Q: The target is small ribosomal subunit protein uS8 from a Candidatus Parcubacteria bacterium: MLTDPIADMLTRLKNASRARKDTAVIPHSKEKLAILQILQGAGYVGEITRRGKRVKKRLEVELKYDEGGVPRIEAARRVSRPGQRVYARARTLRSSRRHRRGIAVLSTPQGIQTDEQARKANVGGEVLCEVF
The starting antibody Fv is: VH: EVKLDETGGGLVQPGRPMKLSCVASGFFVQLFYMNWVRQSPEKGLEWVAQIGLPNFKNETYYSDSVKGRFTISRDDSKSSVYLQMNNLRVEDMGIYYCTGSLVEFNYWGQGTSVTVSS VL: DVVMTQTPLSLPVSLGDQASISCRSSQSILDSDGDNLLRWYLQKPGQSPKVLIYKVSNRYSGVPDRFSGSGSGTDFTLKISRVEAEDLGVYFCSQDLDVPITFGGGTKLEIK

Folding the sequences together gives this model.
């Protein structure tokens, strides 16, 4: 039982990237898959494949590097935690300054999406993580 | 406000087709696992079909009782989910609900009635 | 397929009573993170099911705290500490670990 499965996923992505691995292996969940698809669409990860069944089901996530071998994921931070949830309003998203290469991933009633997508949709939500 | 509106139900003869539509507002259908669930007095709540997130080419799944006859699909630009039902049988009759789910979010429509009778 | 079995089928109560509804799965519904993917719903006459609880014990927004869920392994329970008239209807459990998604047969909560 993981106390923070999203934090575990971010750690696995960071560690595998720093080790220059081809893929990161992440225990499957529908929420983590939804977050990974956001990261894929934003260019932070490549192909996502499923392996295994039931409790051994996992996601294999292709990692990306630039021409010099620098990982595309430079940093990844857990923002909202089970013991201390963090939310952002739509207005705050419109006015906040962010790192130009980075994104925040939010859980909203409209779906899991980036801070930019949530801003355009004029919706707030729980800030799950940030990736640079 | 999140809302799911099913339409397309009605009376149909056995062996004939029918298409159900589900229009979503207040959320994006491509960001949720979207399902059709039917309800009858004989079988209670019965899952029918699912269309998943886009990453795996909008993977679709069907209960064994409808596989090969029913097709679920999604049109993101119309915020809609469909159920094409072919070769309908008496045992397919019931109230059909469109649902969307991801973690703490679980949305249900009001349902549309499908009656299969000669 | 995971079979979900609810008991009792009918649960007559007086207002203010505690009610307890059981749901059992035919096999484990744990995901890879160790969470049991179990939901509870209430369906009032003429309405669609309304979600109450996810992952065994987490209340959805707007659900009163008199509703509580618990369980481990394959045995799960929904409790209502003080039944009110608005709580009457049919309760369902479901598992959503994998397709096919399966539902319990329902428990009708009704006045004695």
């Amino acid at each position: 039982m993981l106390t923070d499965p999203i934090a575990d996923m971010l750690t696995r992505l960071k560690n595998a990237s720093r080790a220059r691995k081809d893929t990161a292996v992440i225990p499957h969940s529908k929420e983590k898959l939804a977050i990974l698809q956001i990261l894929q669409g934003a260019g932070y990860v490549g192909e996502i494949t499923r392996r295994g069944k039931r409790v051994k089901k996992r996601l294999e996530v292709e990692l990306k590097y630039d021409e010099g071998g620098v990982p595309r994921i430079e940093a990844a931070r857990r923002v909202s935690r089970p013991g201390q949830r963090v939310y952002a309003r739509a207005r705050t998203l419109r006015s906040s300054r962010r790192h130009r290469r980075g994104i925040a991933v939010l859980s909203t009633p409209q779906g899991i999406q980036t801070d930019e997508q949530a801003r355009k949709a004029n919706v707030g939500g729980e800030v799950l993580c940030e990736v640079f | 406000e999140v809302k799911l509106d099913e339409t397309g139900g009605g009376l149909v003869q056995p062996g004939r087709p029918m298409k159900l539509s589900c229009v979503a507002s207040g959320f994006f259908v491509q960001l949720f696992y979207m399902n059709w669930v039917r309800q009858s007095p004989e079988k209670g709540l019965e899952w029918v079909a699912q269309i998943g997130l886009p990453n795996f080419k909008n993977e679709t799944y069907y209960s064994d009782s409808v596989k090969g006859r029913f097709t679920i699909s999604r049109d993101d630009s119309k915020s809609s989910v469909y159920l094409q039902m072919n070769n309908l049988r008496v045992e397919d009759m019931g109230i059909y609900y469109c649902t969307g789910s991801l973690v703490e979010f679980n949305y249900w429509g009001q349902g549309t009635s499908v009656t299969v009778s000669s | 397929d995971v079979v979900m079995t609810q008991t009792p089928l009918s649960l007559p109560v007086s207002l203010g009573d505690q009610a307890s509804i059981s749901c059992r799965s035919s096999q484990s519904i744990l995901d890879s993170d160790g969470d049991n993917l179990l939901r509870w719903y209430l369906q009032k006459p003429g309405q669609s099911p309304k979600v109450l609880i996810y992952k065994v014990s987490n209340r959805y927004s707007g659900v009163p705290d008199r509703f509580s869920g618990s369980g481990s392994g394959t045995d799960f329970t929904l409790k209502i500490s003080r039944v009110e008239a608005e709580d009457l209807g049919v309760y369902f459990c479901s598992q959503d670990l994998d397709v096919p998604i399966t539902f319990g047969g329902g428990t009708k909560l009704e006045i004695k």
Where do they meet?

A: The heavy chain (HC) covers the target's Lys30–Gln40 helix, Ile48–Arg50 strand and the turn from Thr108 to Ile112. The light chain (LC) reaches Lys30, Lys32 and the Arg54–Lys57 loop. Binder residues carry HC or LC and are numbered sequentially along each chain; unlabelled residues are the target's. Every structure and outcome here is computed, and none comes from an assay.

Q: Would HC p.Leu31Ile be preferred over the starting design, our incumbent?

A: No, the incumbent is predicted to bind better. This CDR-H1 side chain moves from Gly111 to Ile112, while HC Leu53 loses Ala34 and HC Phe28 stops packing on Gln110. Branching nearer the backbone may unsettle its neighbours.

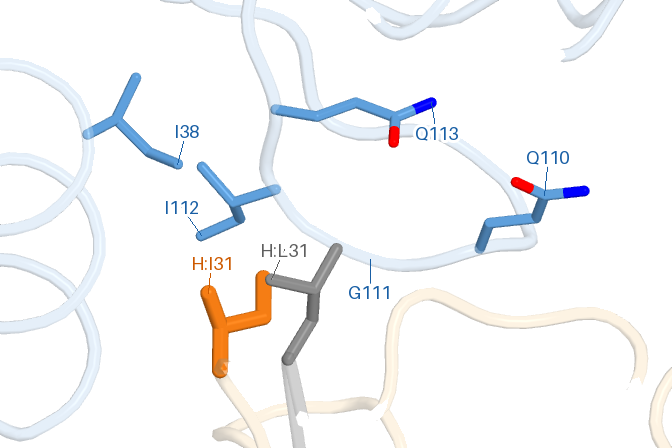
HC p.Leu31Ile near Gly111 and Ile112, with the old side chain gray, the new one orange and target residues blue. The close-ups each come from a single predicted structure, whose polar contacts are dashed; the discussion ignores those that don't recur across predictions.

Q: Should I worry that HC p.Leu31Asn + p.Phe56Leu harms binding?

A: No, it should enhance it, and this candidate becomes the incumbent. HC Asn31 only grazes the target. In CDR-H2, HC Leu56 keeps the phenylalanine's contacts with Leu33, Ile48 and Arg50 and adds Thr49, while new hydrogen bonds reach Gln37 and the Leu33 backbone. Leucine may fit this largely nonpolar patch better, though neither replacement can claim the credit alone.

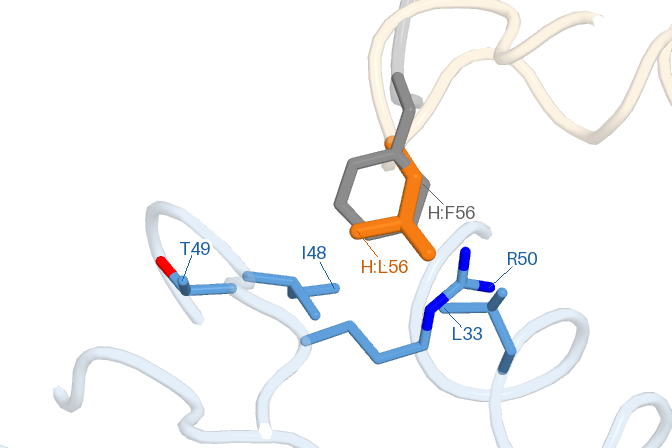
HC p.Phe56Leu with Leu33, Ile48, Thr49 and Arg50.

Q: Is HC p.Gly26Ala + LC p.Asp33His neutral for binding?

A: No, it is predicted to be detrimental. HC 26 in CDR-H1 hardly meets the target either way. In CDR-L1, LC His33 gains a hydrogen bond to Ser29 but gives up the aspartate's salt bridge with Lys32, plausibly the larger cost.

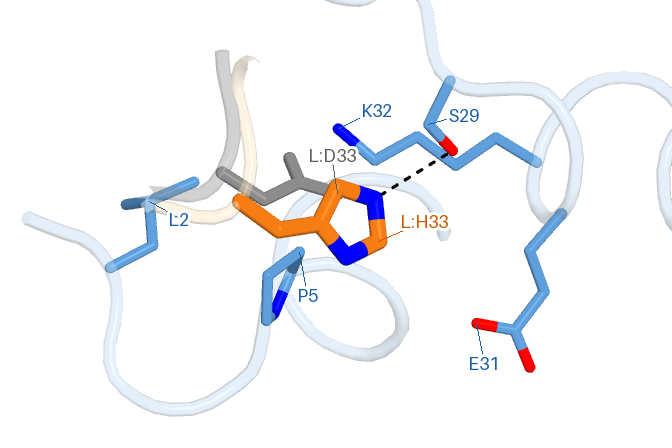
LC p.Asp33His with Pro5, Ser29 and Lys32.

Q: Is LC p.Leu97Glu worth synthesizing for tighter binding?

A: Probably not; predicted binding is about unchanged, so the incumbent stays. This CDR-L3 leucine has no steady contact, and glutamate only skims Arg54 and Lys57, apparently too loosely for the opposite charges to help.

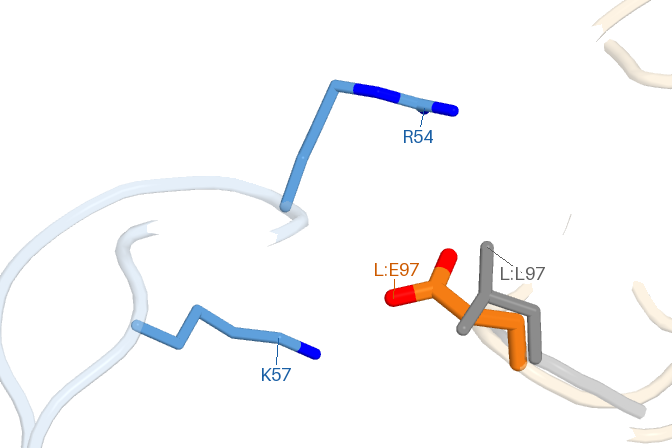
LC p.Leu97Glu with Arg54 and Lys57.

Q: Does HC p.Tyr33Lys + LC p.Asp33Leu improve affinity?

A: No, predicted affinity drops sharply. The candidate has no reliable pose, so its contacts cannot be read. From the old ones, I infer that it puts a positive charge where HC Tyr33 in CDR-H1 lies against Lys30, and removes the acidic partner of Lys32.

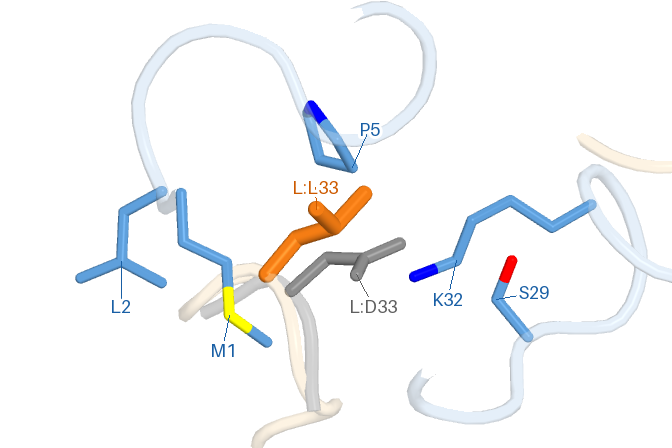
LC p.Asp33Leu laid onto the earlier design's pose, near Pro5, Ser29 and Lys32.

Q: Would HC p.Lys57Glu + p.Phe105Arg be preferred over the incumbent?

A: No, the incumbent is modelled to bind better. HC 57 in CDR-H2 loses a faint contact with Glu47. In CDR-H3, HC Arg105 still rests on Thr108 and Pro109 and adds hydrogen bonds to Ser107 and the Thr108 backbone. Those may not repay losing an aromatic ring against proline, although the charge reversal could also contribute.

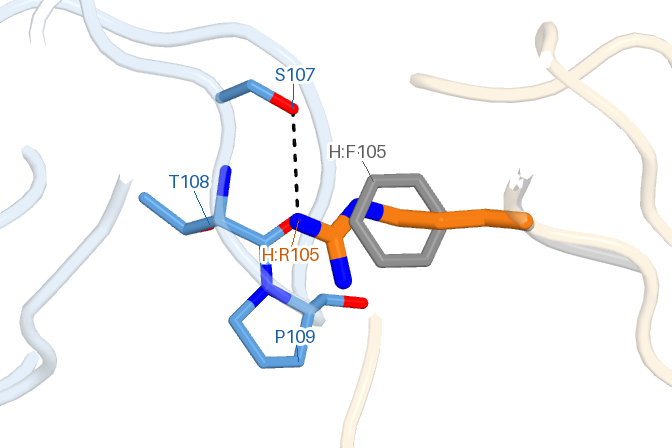
HC p.Phe105Arg with Ser107, Thr108 and Pro109.

Q: Should I worry about HC p.Tyr33Leu + p.Leu102Tyr?

A: Yes, binding is predicted to worsen greatly. HC Leu33 still touches Lys30. In CDR-H3, HC Tyr102 keeps Ala34 and Ile112 but trades Lys30 for Ser107, and CDR-H2 loses contacts with Leu33 and Ala34. The larger ring may crowd the space between helix and turn, but neither replacement is isolated.

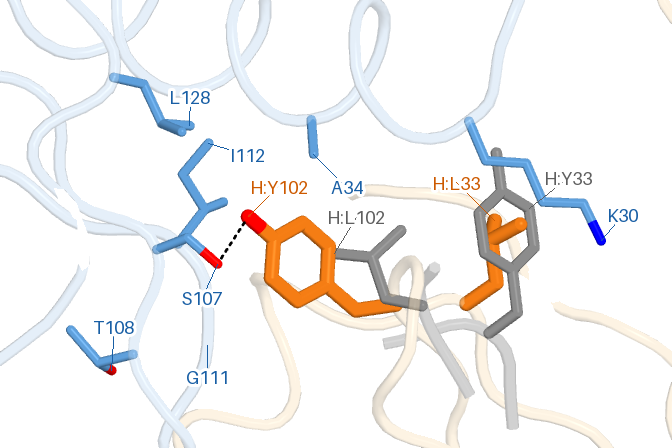
HC p.Tyr33Leu + p.Leu102Tyr with Lys30, Ala34, Ser107 and Ile112.

Q: Is HC p.Phe27His a neutral change?

A: No, it is predicted to be beneficial and becomes the incumbent. The CDR-H1 phenylalanine lies against Gln110, which histidine scarcely reaches. Meanwhile, HC Asn31 gains a hydrogen bond to the Gln110 backbone, so the benefit may come indirectly, from how the loop settles.

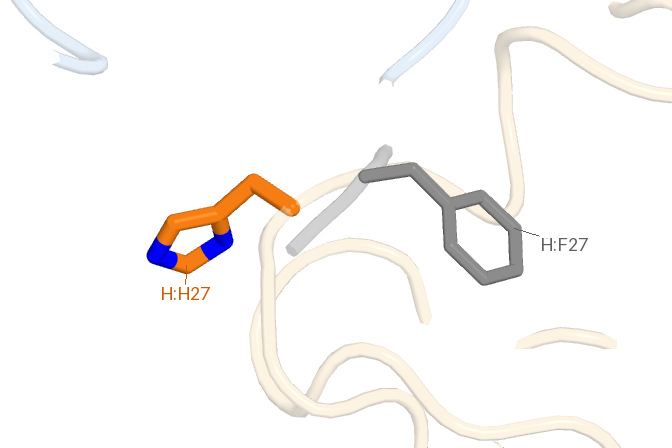
HC p.Phe27His, with the old binder laid onto the new pose and no target residue close enough to draw.

Q: Is HC p.Phe32Gln + p.Val103His worth synthesizing for tighter binding?

A: No, it is expected to bind far worse. In CDR-H3, HC His103 touches Glu31 as valine does. In CDR-H1, HC Gln32 loses the ring's packing on Gln110 and Gly111, and the HC Asn31 hydrogen bond goes too. That lost packing is the more visible suspect.

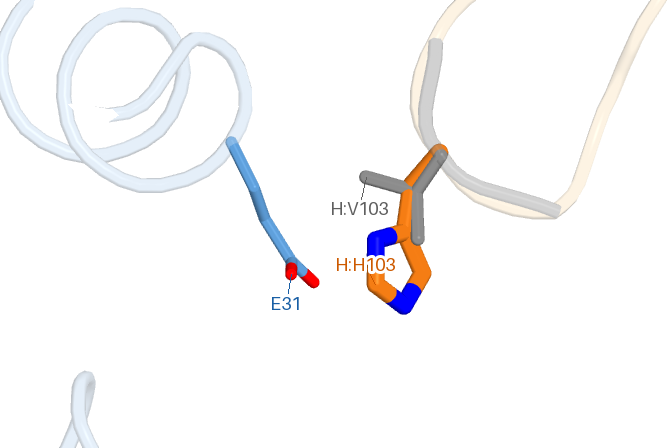
HC p.Val103His beside Glu31.

Q: Does HC p.Phe32His improve affinity?

A: No, computed affinity falls steeply. Histidine keeps Gln110 but misses Gly111, and HC Asn55 loosens from Gln37 and Ile48, despite new backbone hydrogen bonds to Gln110. Glycine leaves the backbone exposed, and a broad nonpolar ring probably covers it better than a smaller polar one.

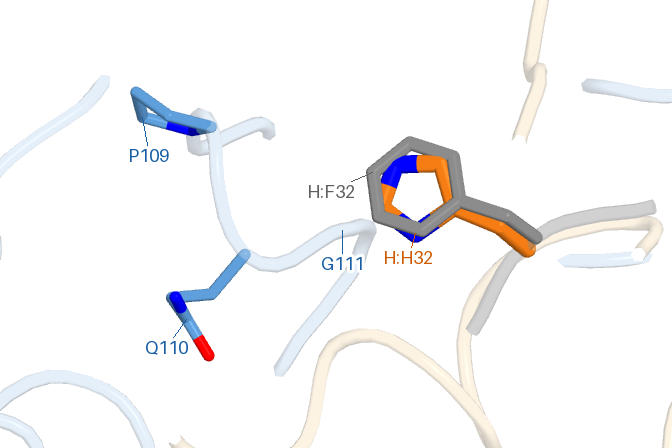
HC p.Phe32His with Pro109, Gln110 and Gly111.

Q: Would HC p.Phe28Ile + p.Asn55Lys be preferred over the incumbent?

A: No, the predictions favor the incumbent. HC Ile28 preserves the CDR-H1 contact with Gln110. In CDR-H2, HC Lys55 still touches Gln37 but loses Ile48 and the hydrogen bonds to Gln37 and the Leu33 backbone. A short amide likely suits this helix better than a long, charged chain.

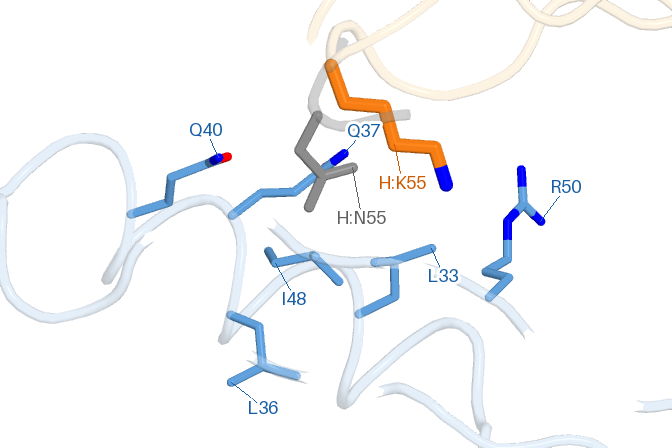
HC p.Asn55Lys with Leu33, Gln37 and Ile48.

Q: Should I worry about HC p.Asn31Ser + p.Leu53Tyr?

A: Yes, binding is predicted to weaken. HC Ser31 hydrogen-bonds to the backbone of Ile112 instead of Gln110. In CDR-H2, HC Tyr53 keeps Ala34 but swaps Leu33 for Gln37, which HC Pro54 then loses. Tyrosine may sit poorly on this nonpolar stretch, though serine could share the blame.

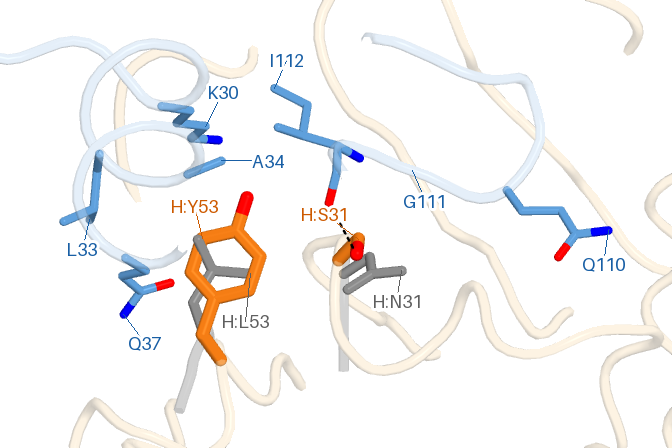
HC p.Asn31Ser + p.Leu53Tyr with Leu33, Ala34, Gln37, Gln110 and Ile112.

Q: Is HC p.Phe32Leu + LC p.Asp98Gln neutral?

A: No, it is modelled as detrimental. HC Leu32 loses Gln110 and only brushes Gly111, suggesting that being nonpolar is not enough there. In CDR-L3, LC Gln98 gives up the salt bridge with Lys57. The two losses cannot be separated here.

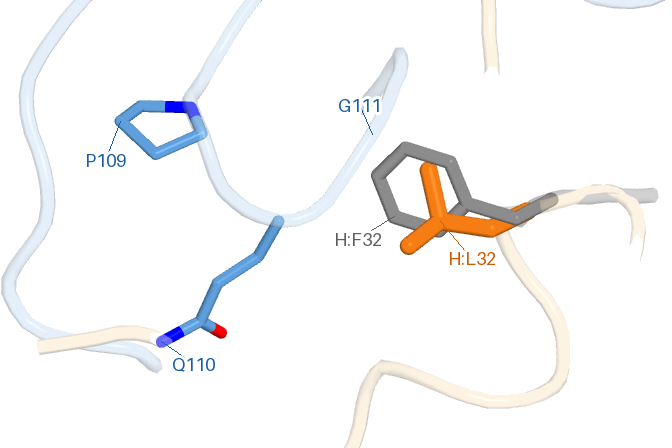
HC p.Phe32Leu with Pro109, Gln110 and Gly111.

Q: Is LC p.Leu97Glu + p.Asp98Gly worth synthesizing for tighter binding?

A: Likely so; it is predicted to bind better and becomes the incumbent. LC Glu97 again only skims Arg54 and Lys57, and LC Gly98 forfeits the Lys57 salt bridge, while HC Leu56 picks up Thr49. These contacts do not really explain the gain. Glycine may relax the loop while glutamate keeps a negative charge nearby.

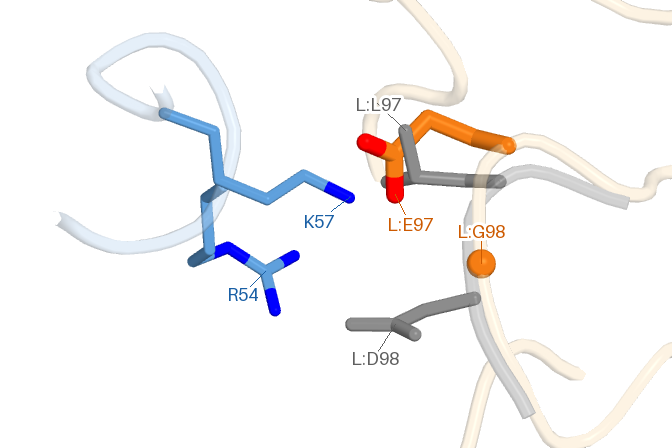
LC p.Leu97Glu + p.Asp98Gly with Arg54 and Lys57.

Q: Does HC p.Leu53Gln improve affinity?

A: No, predicted affinity drops a long way. Glutamine leaves Leu33 and Ala34 to hydrogen-bond with Gln37, and HC Gln30 loses its own bond to that residue. As with tyrosine, a Gln37 contact seems a poor substitute for leucine's nonpolar packing.

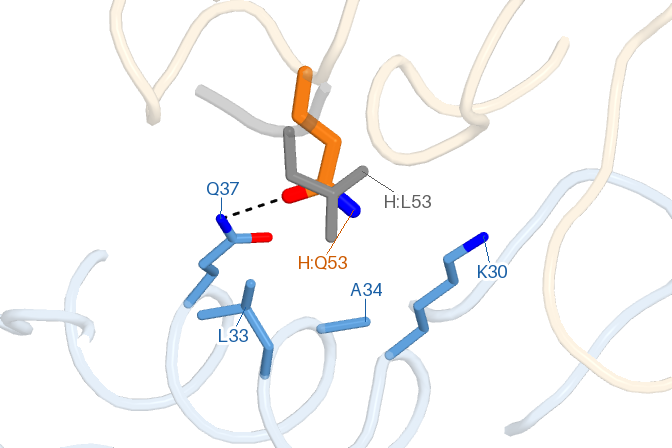
HC p.Leu53Gln with Leu33, Ala34 and Gln37.

Q: Would HC p.Pro54Ala + p.Leu56Phe be preferred over the incumbent?

A: No, the incumbent is expected to bind better. HC Ala54 loses the proline's contact with Gln37, and HC Phe56 gains Gln37 but drops Thr49. HC Leu53 and HC Asn55 also lose interactions with Leu33. This fits a preference for leucine at HC 56, but removing proline may itself loosen CDR-H2.

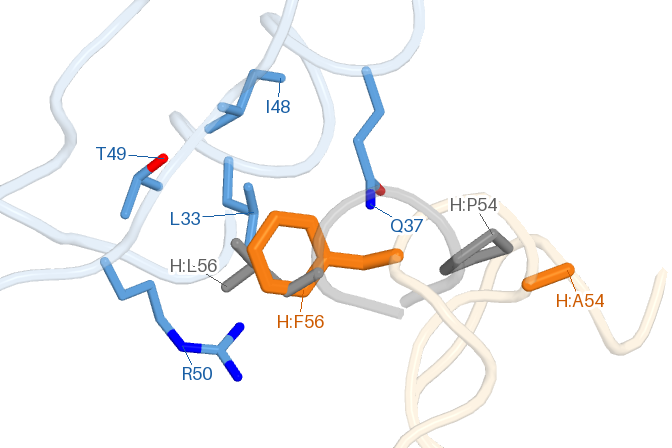
HC p.Pro54Ala + p.Leu56Phe with Leu33, Gln37, Ile48, Thr49 and Arg50.

Q: Should I worry about HC p.Leu56Ile + LC p.Glu97Arg?

A: Yes, predicted binding is far worse, and the pose shifts. HC Ile56 leaves Leu33 and the Ile48–Arg50 strand for Glu31, while LC Arg97 makes a backbone hydrogen bond with Arg85. Either isoleucine's shape or a positive charge near Arg54 and Lys57 could drive the move.

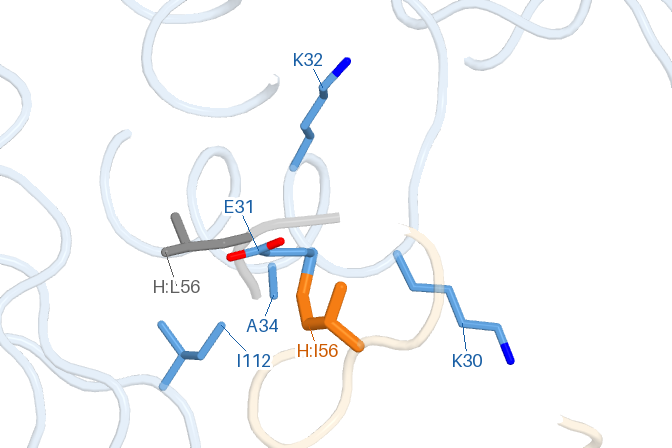
HC p.Leu56Ile, with the old binder laid onto the new pose, near Lys30, Glu31 and Lys32.

Q: Which design comes out best?

A: The one carrying HC p.Phe27His + p.Leu31Asn + p.Phe56Leu and LC p.Leu97Glu + p.Asp98Gly. It is predicted to bind far better than the start, with a confidently modelled interface.
Its sequence is: VH: EVKLDETGGGLVQPGRPMKLSCVASGHFVQNFYMNWVRQSPEKGLEWVAQIGLPNLKNETYYSDSVKGRFTISRDDSKSSVYLQMNNLRVEDMGIYYCTGSLVEFNYWGQGTSVTVSS VL: DVVMTQTPLSLPVSLGDQASISCRSSQSILDSDGDNLLRWYLQKPGQSPKVLIYKVSNRYSGVPDRFSGSGSGTDFTLKISRVEAEDLGVYFCSQDEGVPITFGGGTKLEIK

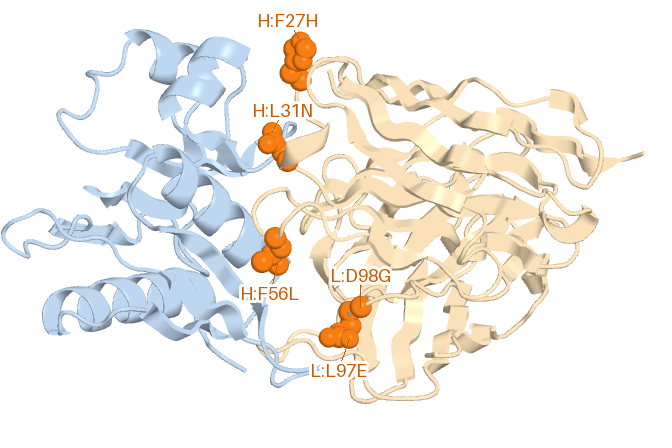
The final complex, with the target pale blue, the binder pale orange and side chains that differ from the start as orange spheres.

Q: What does this target want from a binder?

A: The predictions favor well-fitted nonpolar side chains at the centre. The clearest cases, each backed by a single replacement, are HC Phe32 over Gln110 and Gly111, and HC Leu53 on Leu33 and Ala34. Single replacements also favor histidine over phenylalanine at HC 27 and disfavor isoleucine at HC 31.

Paired replacements suggest leucine at HC 56 by Ile48 and at HC 102 by Ala34 and Ile112, and rings at HC 33 against Lys30 and HC 105 against Pro109. They also support HC Pro54 by Gln37, and asparagines at HC 31 and HC 55 for hydrogen bonds to the target's backbone.

Acidic residues meet the basic rim: LC Asp33 pairs with Lys32, while LC Asp96 with Lys30 and HC Glu59 with Arg50 persist but are never varied. The LC Asp98 salt bridge appears dispensable when glycine replaces it beside LC Glu97.

The predictions argue against positive charges facing that rim, bulky rings in place of the central leucines, and trading nonpolar packing for an extra hydrogen bond.